# Designing a minibinder against a tick lipocalin

The target is a lipocalin from Rhipicephalinae.

Target sequence: MSLQTFILVLGIFIRVNEAANPNILEALNTTERIYVYSTSQSIANNSCAYYRYYNISCPHYYCFYNVRYYSLDETGQKKKGQWHYGELQDPCRRANYTNNACLLRMDTSNFSVTQKVDEPERRVLMSWNKQAGCGVFVRLDRDKKVGCEVHVRHSTLKKNDSIYCDDDFKKYCEDDTRILQYTANCT

Starting minibinder: QMSEIEFDEKAEKIFEEFEKELEESLSKNPGLSKEERREIHREHYKKALKRLDKLDDEFDDED

Modelled complex:
Amino acid sequence: MSLQTFILVLGIFIRVNEAANPNILEALNTTERIYVYSTSQSIANNSCAYYRYYNISCPHYYCFYNVRYYSLDETGQKKKGQWHYGELQDPCRRANYTNNACLLRMDTSNFSVTQKVDEPERRVLMSWNKQAGCGVFVRLDRDKKVGCEVHVRHSTLKKNDSIYCDDDFKKYCEDDTRILQYTANCT
Amino acid sequence: QMSEIEFDEKAEKIFEEFEKELEESLSKNPGLSKEERREIHREHYKKALKRLDKLDDEFDDED
Repeated sequence: MSLQTFILVLGIFIRVNEAANPNILEALNTTERIYVYSTSQSIANNSCAYYRYYNISCPHYYCFYNVRYYSLDETGQKKKGQWHYGELQDPCRRANYTNNACLLRMDTSNFSVTQKVDEPERRVLMSWNKQAGCGVFVRLDRDKKVGCEVHVRHSTLKKNDSIYCDDDFKKYCEDDTRILQYTANCT
Repeated sequence: QMSEIEFDEKAEKIFEEFEKELEESLSKNPGLSKEERREIHREHYKKALKRLDKLDDEFDDED
């Protein structure tokens, strides 16, 4: 009886459990900083981007989220924090992601009438590792993948590891390159 | 200048008031469509955002 046979049985059992949707409410249920540790699209190197103070409200079957987003400018100075507001969808209302939850950011500067014909930025939670405190988001513009992000809780970063959700990134972001946004100097 | 802890506490109160007012409005209008409920949510959030903007003006950012 080989070890591979036993691992395969456990692997099948684990994969069946992993087929369940990642729990976005559990992933976001923290008051600590959540760093955008790495991205597949260059927005800026070493932006030290993070968000915190998340509010999730689900009155009468509609869930919305609020976060305050921070980053550094090109000179390394902290930019003024910005409120990000949007809809939390579980399941995500995109055809290829009906087994996932997603965050649909809404443009708070234009609350009056105009929701743009093009939907604001959408982030789909592809994986969440509760023990590690990290997860992988795929960014969508409409139906098109435009990026991938690893989000890591601040407490996880204190362990001084250099690899966070790397296997999940490779699985869900495929051949995308990984650009660090976080360094030890961010804190 | 306002500390980060004090900022967080005030922001939490603003969101608590937002959730309470939103719940009251939605409870008074139980027959609304999904889009109509989403619009009520947006209207209450606009009110909360004005309070959040005032709080931001009191918070001393380093920029």

All structures and changes in binding described here come from computation, and none has been checked by experiment.

## 1. F7L/D61F/E62A

This variant underperforms the starting design in silico. In the binder's first helix, F7 rests against the target's R68 and W83, whereas leucine reaches only R68. In the binder's tail, F61 settles against R68, and position 62 makes no lasting contact either way. Losing the aromatic contact with W83 is a plausible cost, though the substitutions are not tested separately.

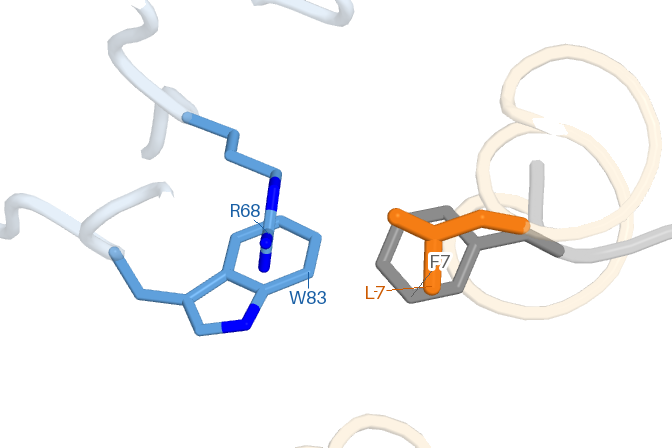
F7L beside the target's R68 and W83, with the old side chain gray, the new one orange and target residues blue. These views use one predicted model apiece and draw its polar contacts as dashes; only those that persist from model to model count as bonds in the text.

## 2. E4D/K13L/K34W

These substitutions are predicted to be neutral together, so the starting design stays. Binder positions 4 and 13 remain out of contact. In the second helix, K34 lies against the target's Y62, near the like-charged R93. Tryptophan leaves Y62, hydrogen-bonds to E87 and leans on R93, with no evident net benefit.

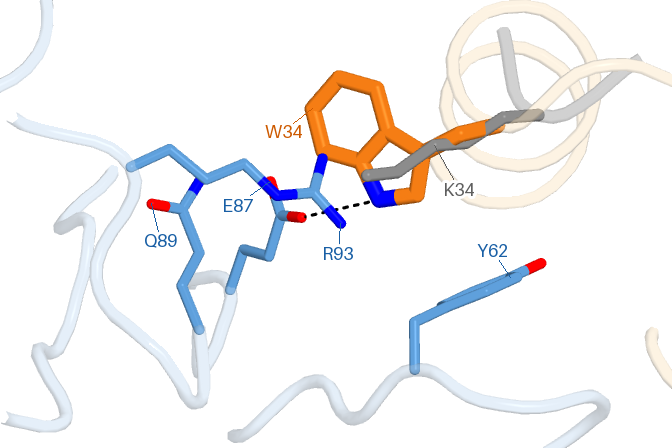
K34W with the target's Y62, E87, Q89 and R93.

## 3. A11F/E23A/Y45R

Predicted binding is much weaker, and no reliable arrangement of the complex emerges. Originally, A11 touches the target's W83, E23 hydrogen-bonds to its H60, and Y45 sits against its Y85, T108 and F111. Crowding at 11 or a charge in the aromatic patch at 45 could be responsible, but there are no trustworthy new contacts to judge by.

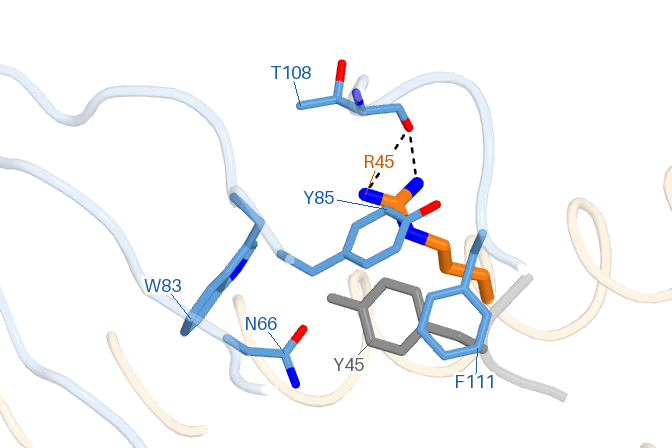
Y45R with the target's N66, W83, Y85, T108 and F111.

## 4. F7E

The variant comes out behind in the prediction. Glutamate forms salt bridges with the target's R52 and R68 but gives up the phenylalanine's packing against R68 and W83. Exposed ion pairs compete with water, and here they apparently fail to repay the loss of the ring.

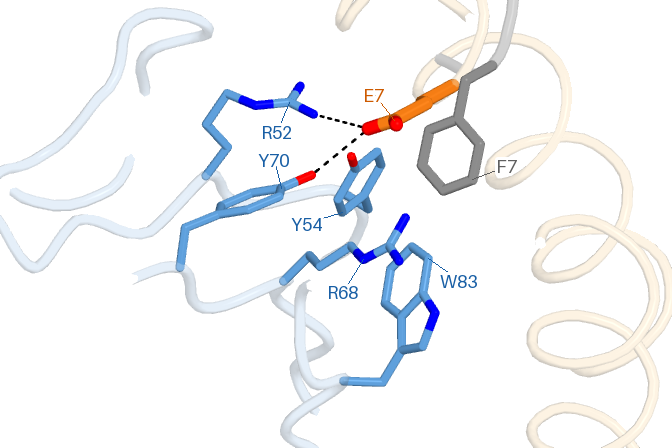
F7E among the target's R52, Y54, R68, Y70 and W83.

## 5. K34R/Y45W

This pair outperforms the starting design in silico and becomes the best design so far. Unlike lysine, R34 forms a salt bridge with the target's E87, and it lies against R93 despite their shared charge. W45 keeps the tyrosine's contact with the target's Y85 and exchanges T108 and F111 for W83. Either the ion pair or the broader ring could supply the gain.

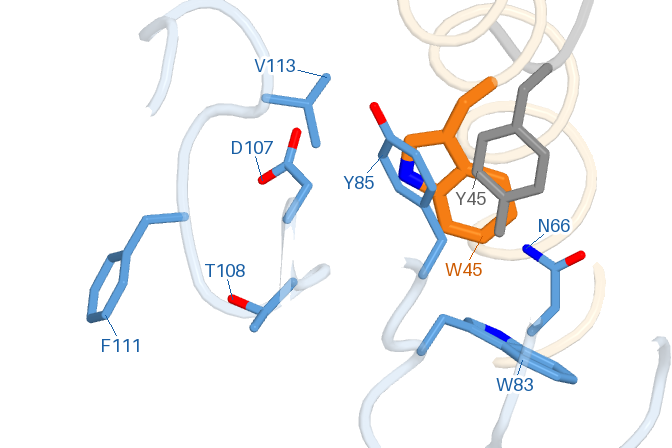
Y45W with the target's N66, W83, Y85, D107, T108, F111 and V113.

## 6. F7P/R34S

Against the new best design, this combination is predicted to be severely damaging. Proline loses the contacts of F7 with the target's R68 and W83, and may also distort the first helix. Serine drops the salt bridge to the target's E87 and only grazes Y62. Both ends of the interface are disturbed, so the blame cannot be divided.

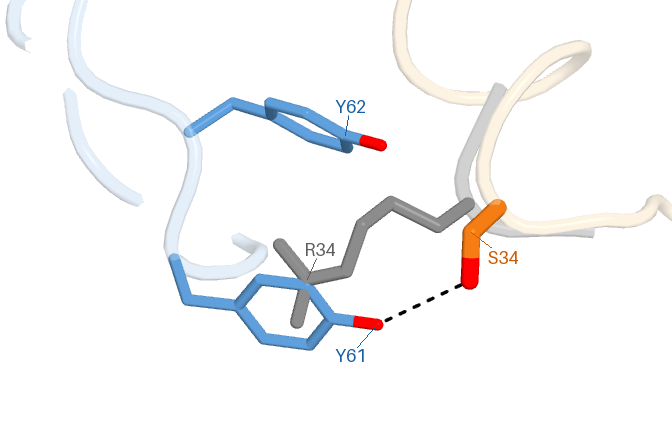
R34S near the target's Y61 and Y62, with the old binder superimposed on the new pose.

## 7. E12Y

The substitution is predicted to be beneficial and is carried forward. E12, in the first helix, has no stable partner, while tyrosine reaches the target's Y54. Bringing an idle position against an aromatic ring probably extends the buried surface.

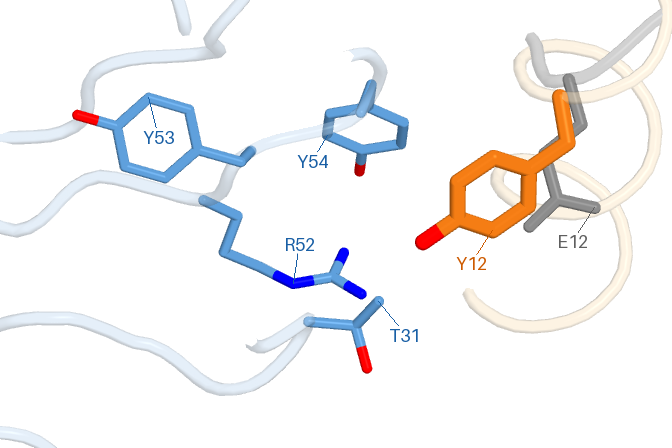
E12Y with the target's T31, R52, Y53 and Y54.

## 8. R38E/R42Q/E62Y

This variant falls behind the best design so far in the prediction. In the second helix, R38 lies against the target's Y62 and M106 and forms a salt bridge with E87. Glutamate retains only Y62 and has the wrong charge for E87, a likely cost. Position 42 stays marginal, and the binder's new tail tyrosine meets the target's K80.

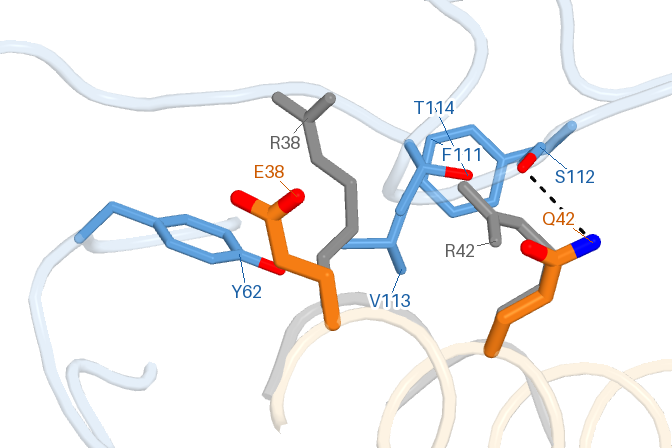
R38E and R42Q with the target's Y62, F111, S112, V113 and T114, the old binder overlaid on the new pose.

## 9. F15Y

Predicted binding is far weaker. Both rings, in the middle of the first helix, contact the target's Y54, N55, N66 and W83, so the contacts do not explain the drop. The added hydroxyl may be buried without a hydrogen-bonding partner.

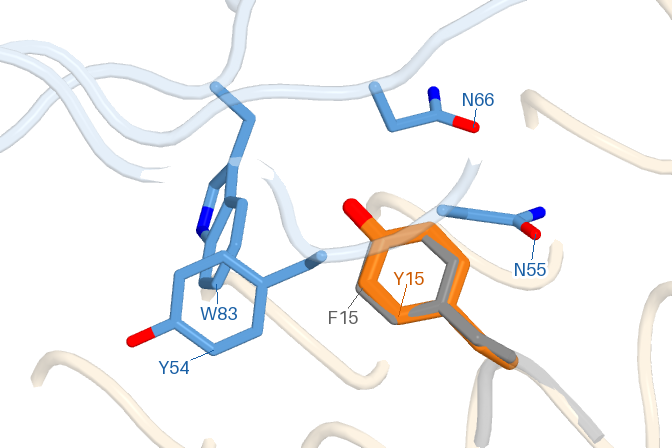
F15Y among the target's Y54, N55, N66 and W83.

## 10. F7L/L26I/W45L

The variant underperforms by a wide margin in silico. L7 again misses the target's W83, and I26 keeps the target's H60 but loses P59. L45 touches the target's F64 and Y85 where tryptophan reached W83 and Y85. The binder's F15 also parts from W83, suggesting that stripping aromatic cover from this residue is costly.

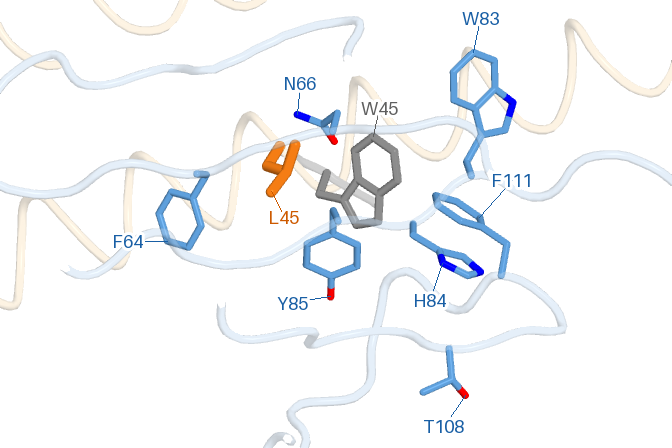
W45L with the target's F64, N66, W83, H84, Y85, T108 and F111.

## 11. Y12E/R37Q/D63L

Together these are predicted to be deleterious. Restoring E12 removes the contact with the target's Y54, consistent with variant 7. R37 rests on the target's Y62, which the shorter glutamine only brushes, and this may add to the loss. The binder's terminal position 63 stays unengaged.

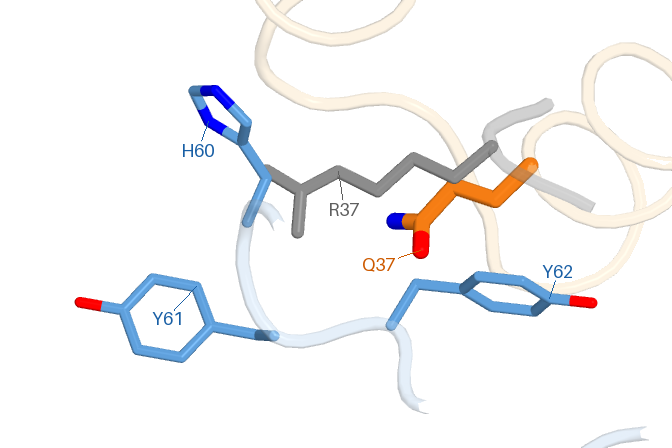
R37Q near the target's H60, Y61 and Y62.

## 12. R38N

This substitution comes out far behind in the prediction. Asparagine keeps none of the arginine's contacts with the target's Y62, E87 and M106. Variant 8 suffers less despite reversing the charge, and its E38 still touches Y62. Reach may therefore matter alongside charge, although that variant carries other changes.

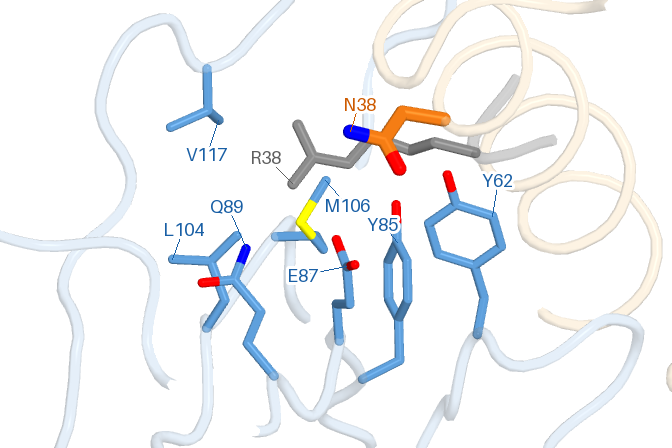
R38N with the target's Y62, Y85, E87, Q89, L104, M106 and V117.

## 13. L32Y

Predicted binding is stronger, making this the best design so far. Position 32 lies in the loop between the binder's helices, and neither residue has a steady hold on the target. Elsewhere, the binder's R42 gains a hydrogen bond to the backbone of the target's T114, while K46 leaves F111. Any effect seems indirect, and the contacts do not establish its cause.

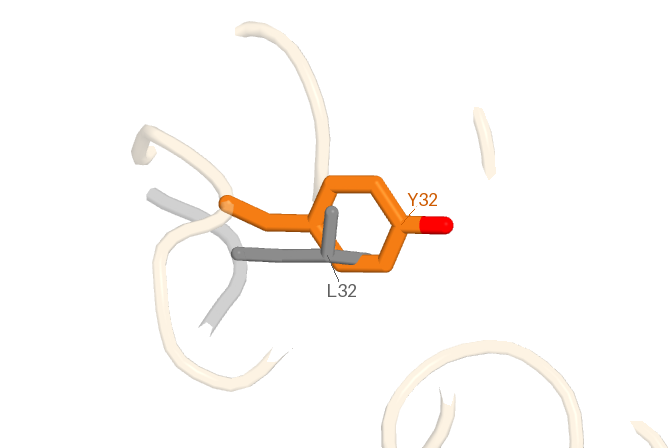
L32Y, with no target residue close enough to be drawn.

## 14. S3T

The change is predicted to be tolerated but brings no gain, so S3 stays. Near the binder's N-terminus, neither serine nor threonine engages the target.

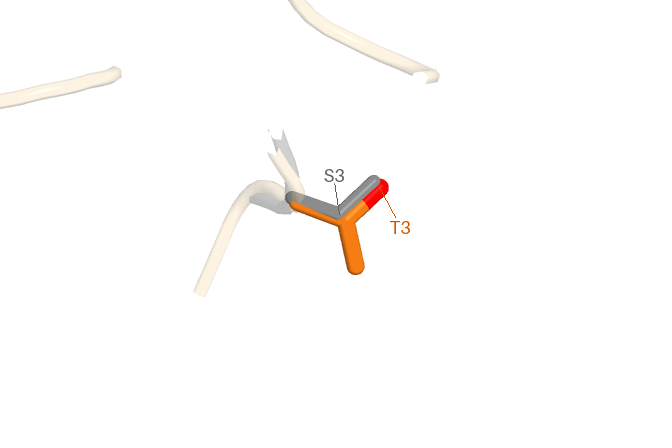
S3T, with no target residue near enough to appear.

## 15. D56N

This variant underperforms in silico. Late in the second helix, D56 forms a salt bridge with the target's R68, touches K80 and hydrogen-bonds to W83. Asparagine hydrogen-bonds to R68 and the backbone of G81, and rests against W83. Since the two side chains have similar shapes, the missing negative charge is the likely cost.

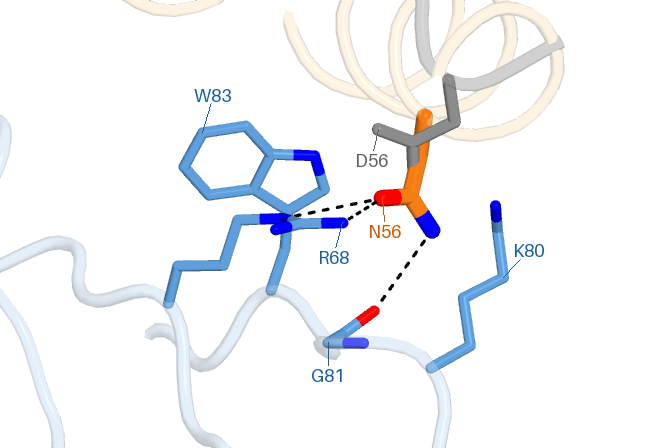
D56N with the target's R68, K80, G81 and W83.

## 16. F18Y

The substitution is predicted to be damaging. Both rings sit against the target's F64, but the binder's neighboring E19 shifts from the target's S57 and F64 toward N55. The hydroxyl may suit this nonpolar spot poorly, though the contacts do not settle the matter.

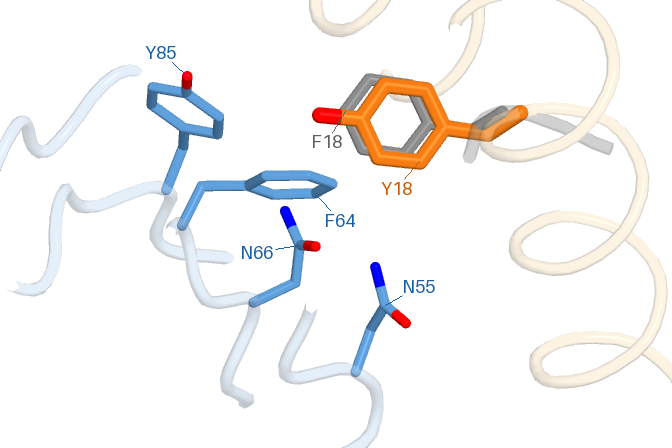
F18Y with the target's N55, F64, N66 and Y85.

## 17. L22M/E39M/L49V

Predicted binding weakens sharply. M22 gives up the leucine's contact with the target's F64 and only skims S57 and P59. V49 is too short to reach the target's W83 and V113 as leucine does. Position 39 loses just a faint contact with the target's K116, so the lost hydrophobic packing is the likelier explanation.

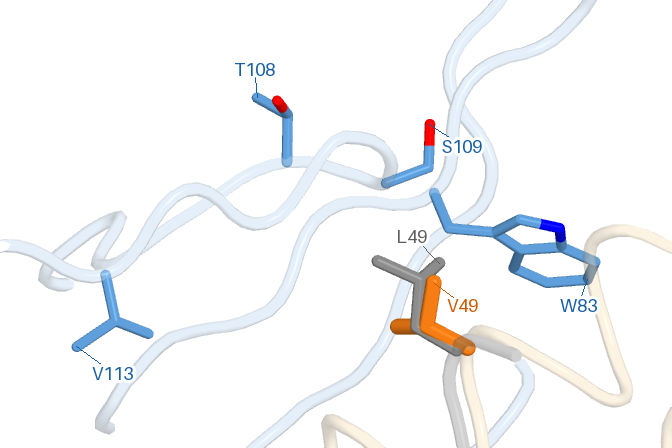
L49V with the target's W83, T108, S109 and V113.

## 18. L22I/H41S/R42Y

This variant comes out ahead in the prediction and is kept. I22 preserves the contact with the target's F64. S41 still touches the target's Y62 but gives up the histidine's hydrogen bond to it and its contacts with F64 and Y85. Y42 trades the arginine's hydrogen bonds to the target's backbone at V113 and T114 for packing against Y85 and F111. The binder's F18 now also reaches Y85. A smaller residue at 41 may make room for these rings, but no substitution is isolated.

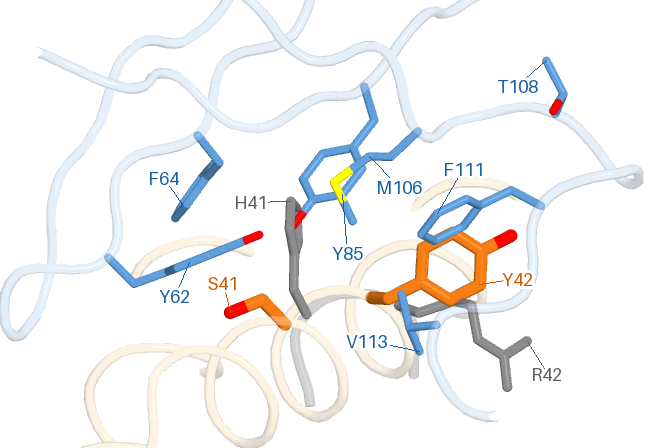
R42Y and H41S with the target's Y62, F64, Y85, M106, T108, F111 and V113.

## The final design

Variant 18 is the best overall, carrying E12Y/L22I/L32Y/K34R/H41S/R42Y/W45 in place of the original residues, with that tryptophan coming from Y45W. Its interface is modelled with confidence, and its predicted binding is far stronger than that of the starting design.

Final sequence: QMSEIEFDEKAYKIFEEFEKEIEESLSKNPGYSREERREISYEHWKKALKRLDKLDDEFDDED

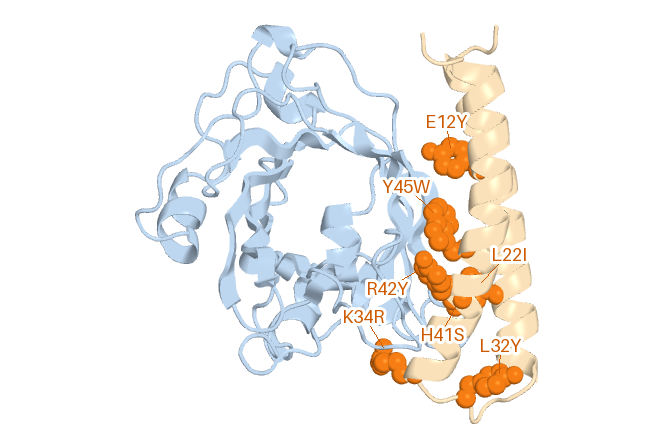
The final complex, with the target pale blue, the binder pale orange and side chains that differ from the start as orange spheres.

## What the target wants from a binder

The predictions favor broad nonpolar cover of the target's exposed aromatic residues. Its W83 is surrounded by the binder's F7, A11, F15, W45, L49 and L52. The binder's Y12 extends the interface over the target's Y54, F18 and I22 meet its F64, and Y42 meets its Y85 and F111. Support is most direct for phenylalanine at 7, 15 and 18 and tyrosine at 12, since each is tested alone. Tyrosine at 32 is also favored, for unclear reasons.

Around this core, the predictions favor complementary charges: a long arginine at 38 reaching the target's E87, and aspartate at 56 facing its R68. R34 also pairs with E87, though it arrives together with W45 and its own share is unknown.

The predictions argue against adding hydroxyls at 15 or 18, trading the ring at 7 for salt bridges, shortening R38 and neutralizing D56. Smaller side chains at 45 and 49 also look unfavorable, although that evidence comes only from combined substitutions.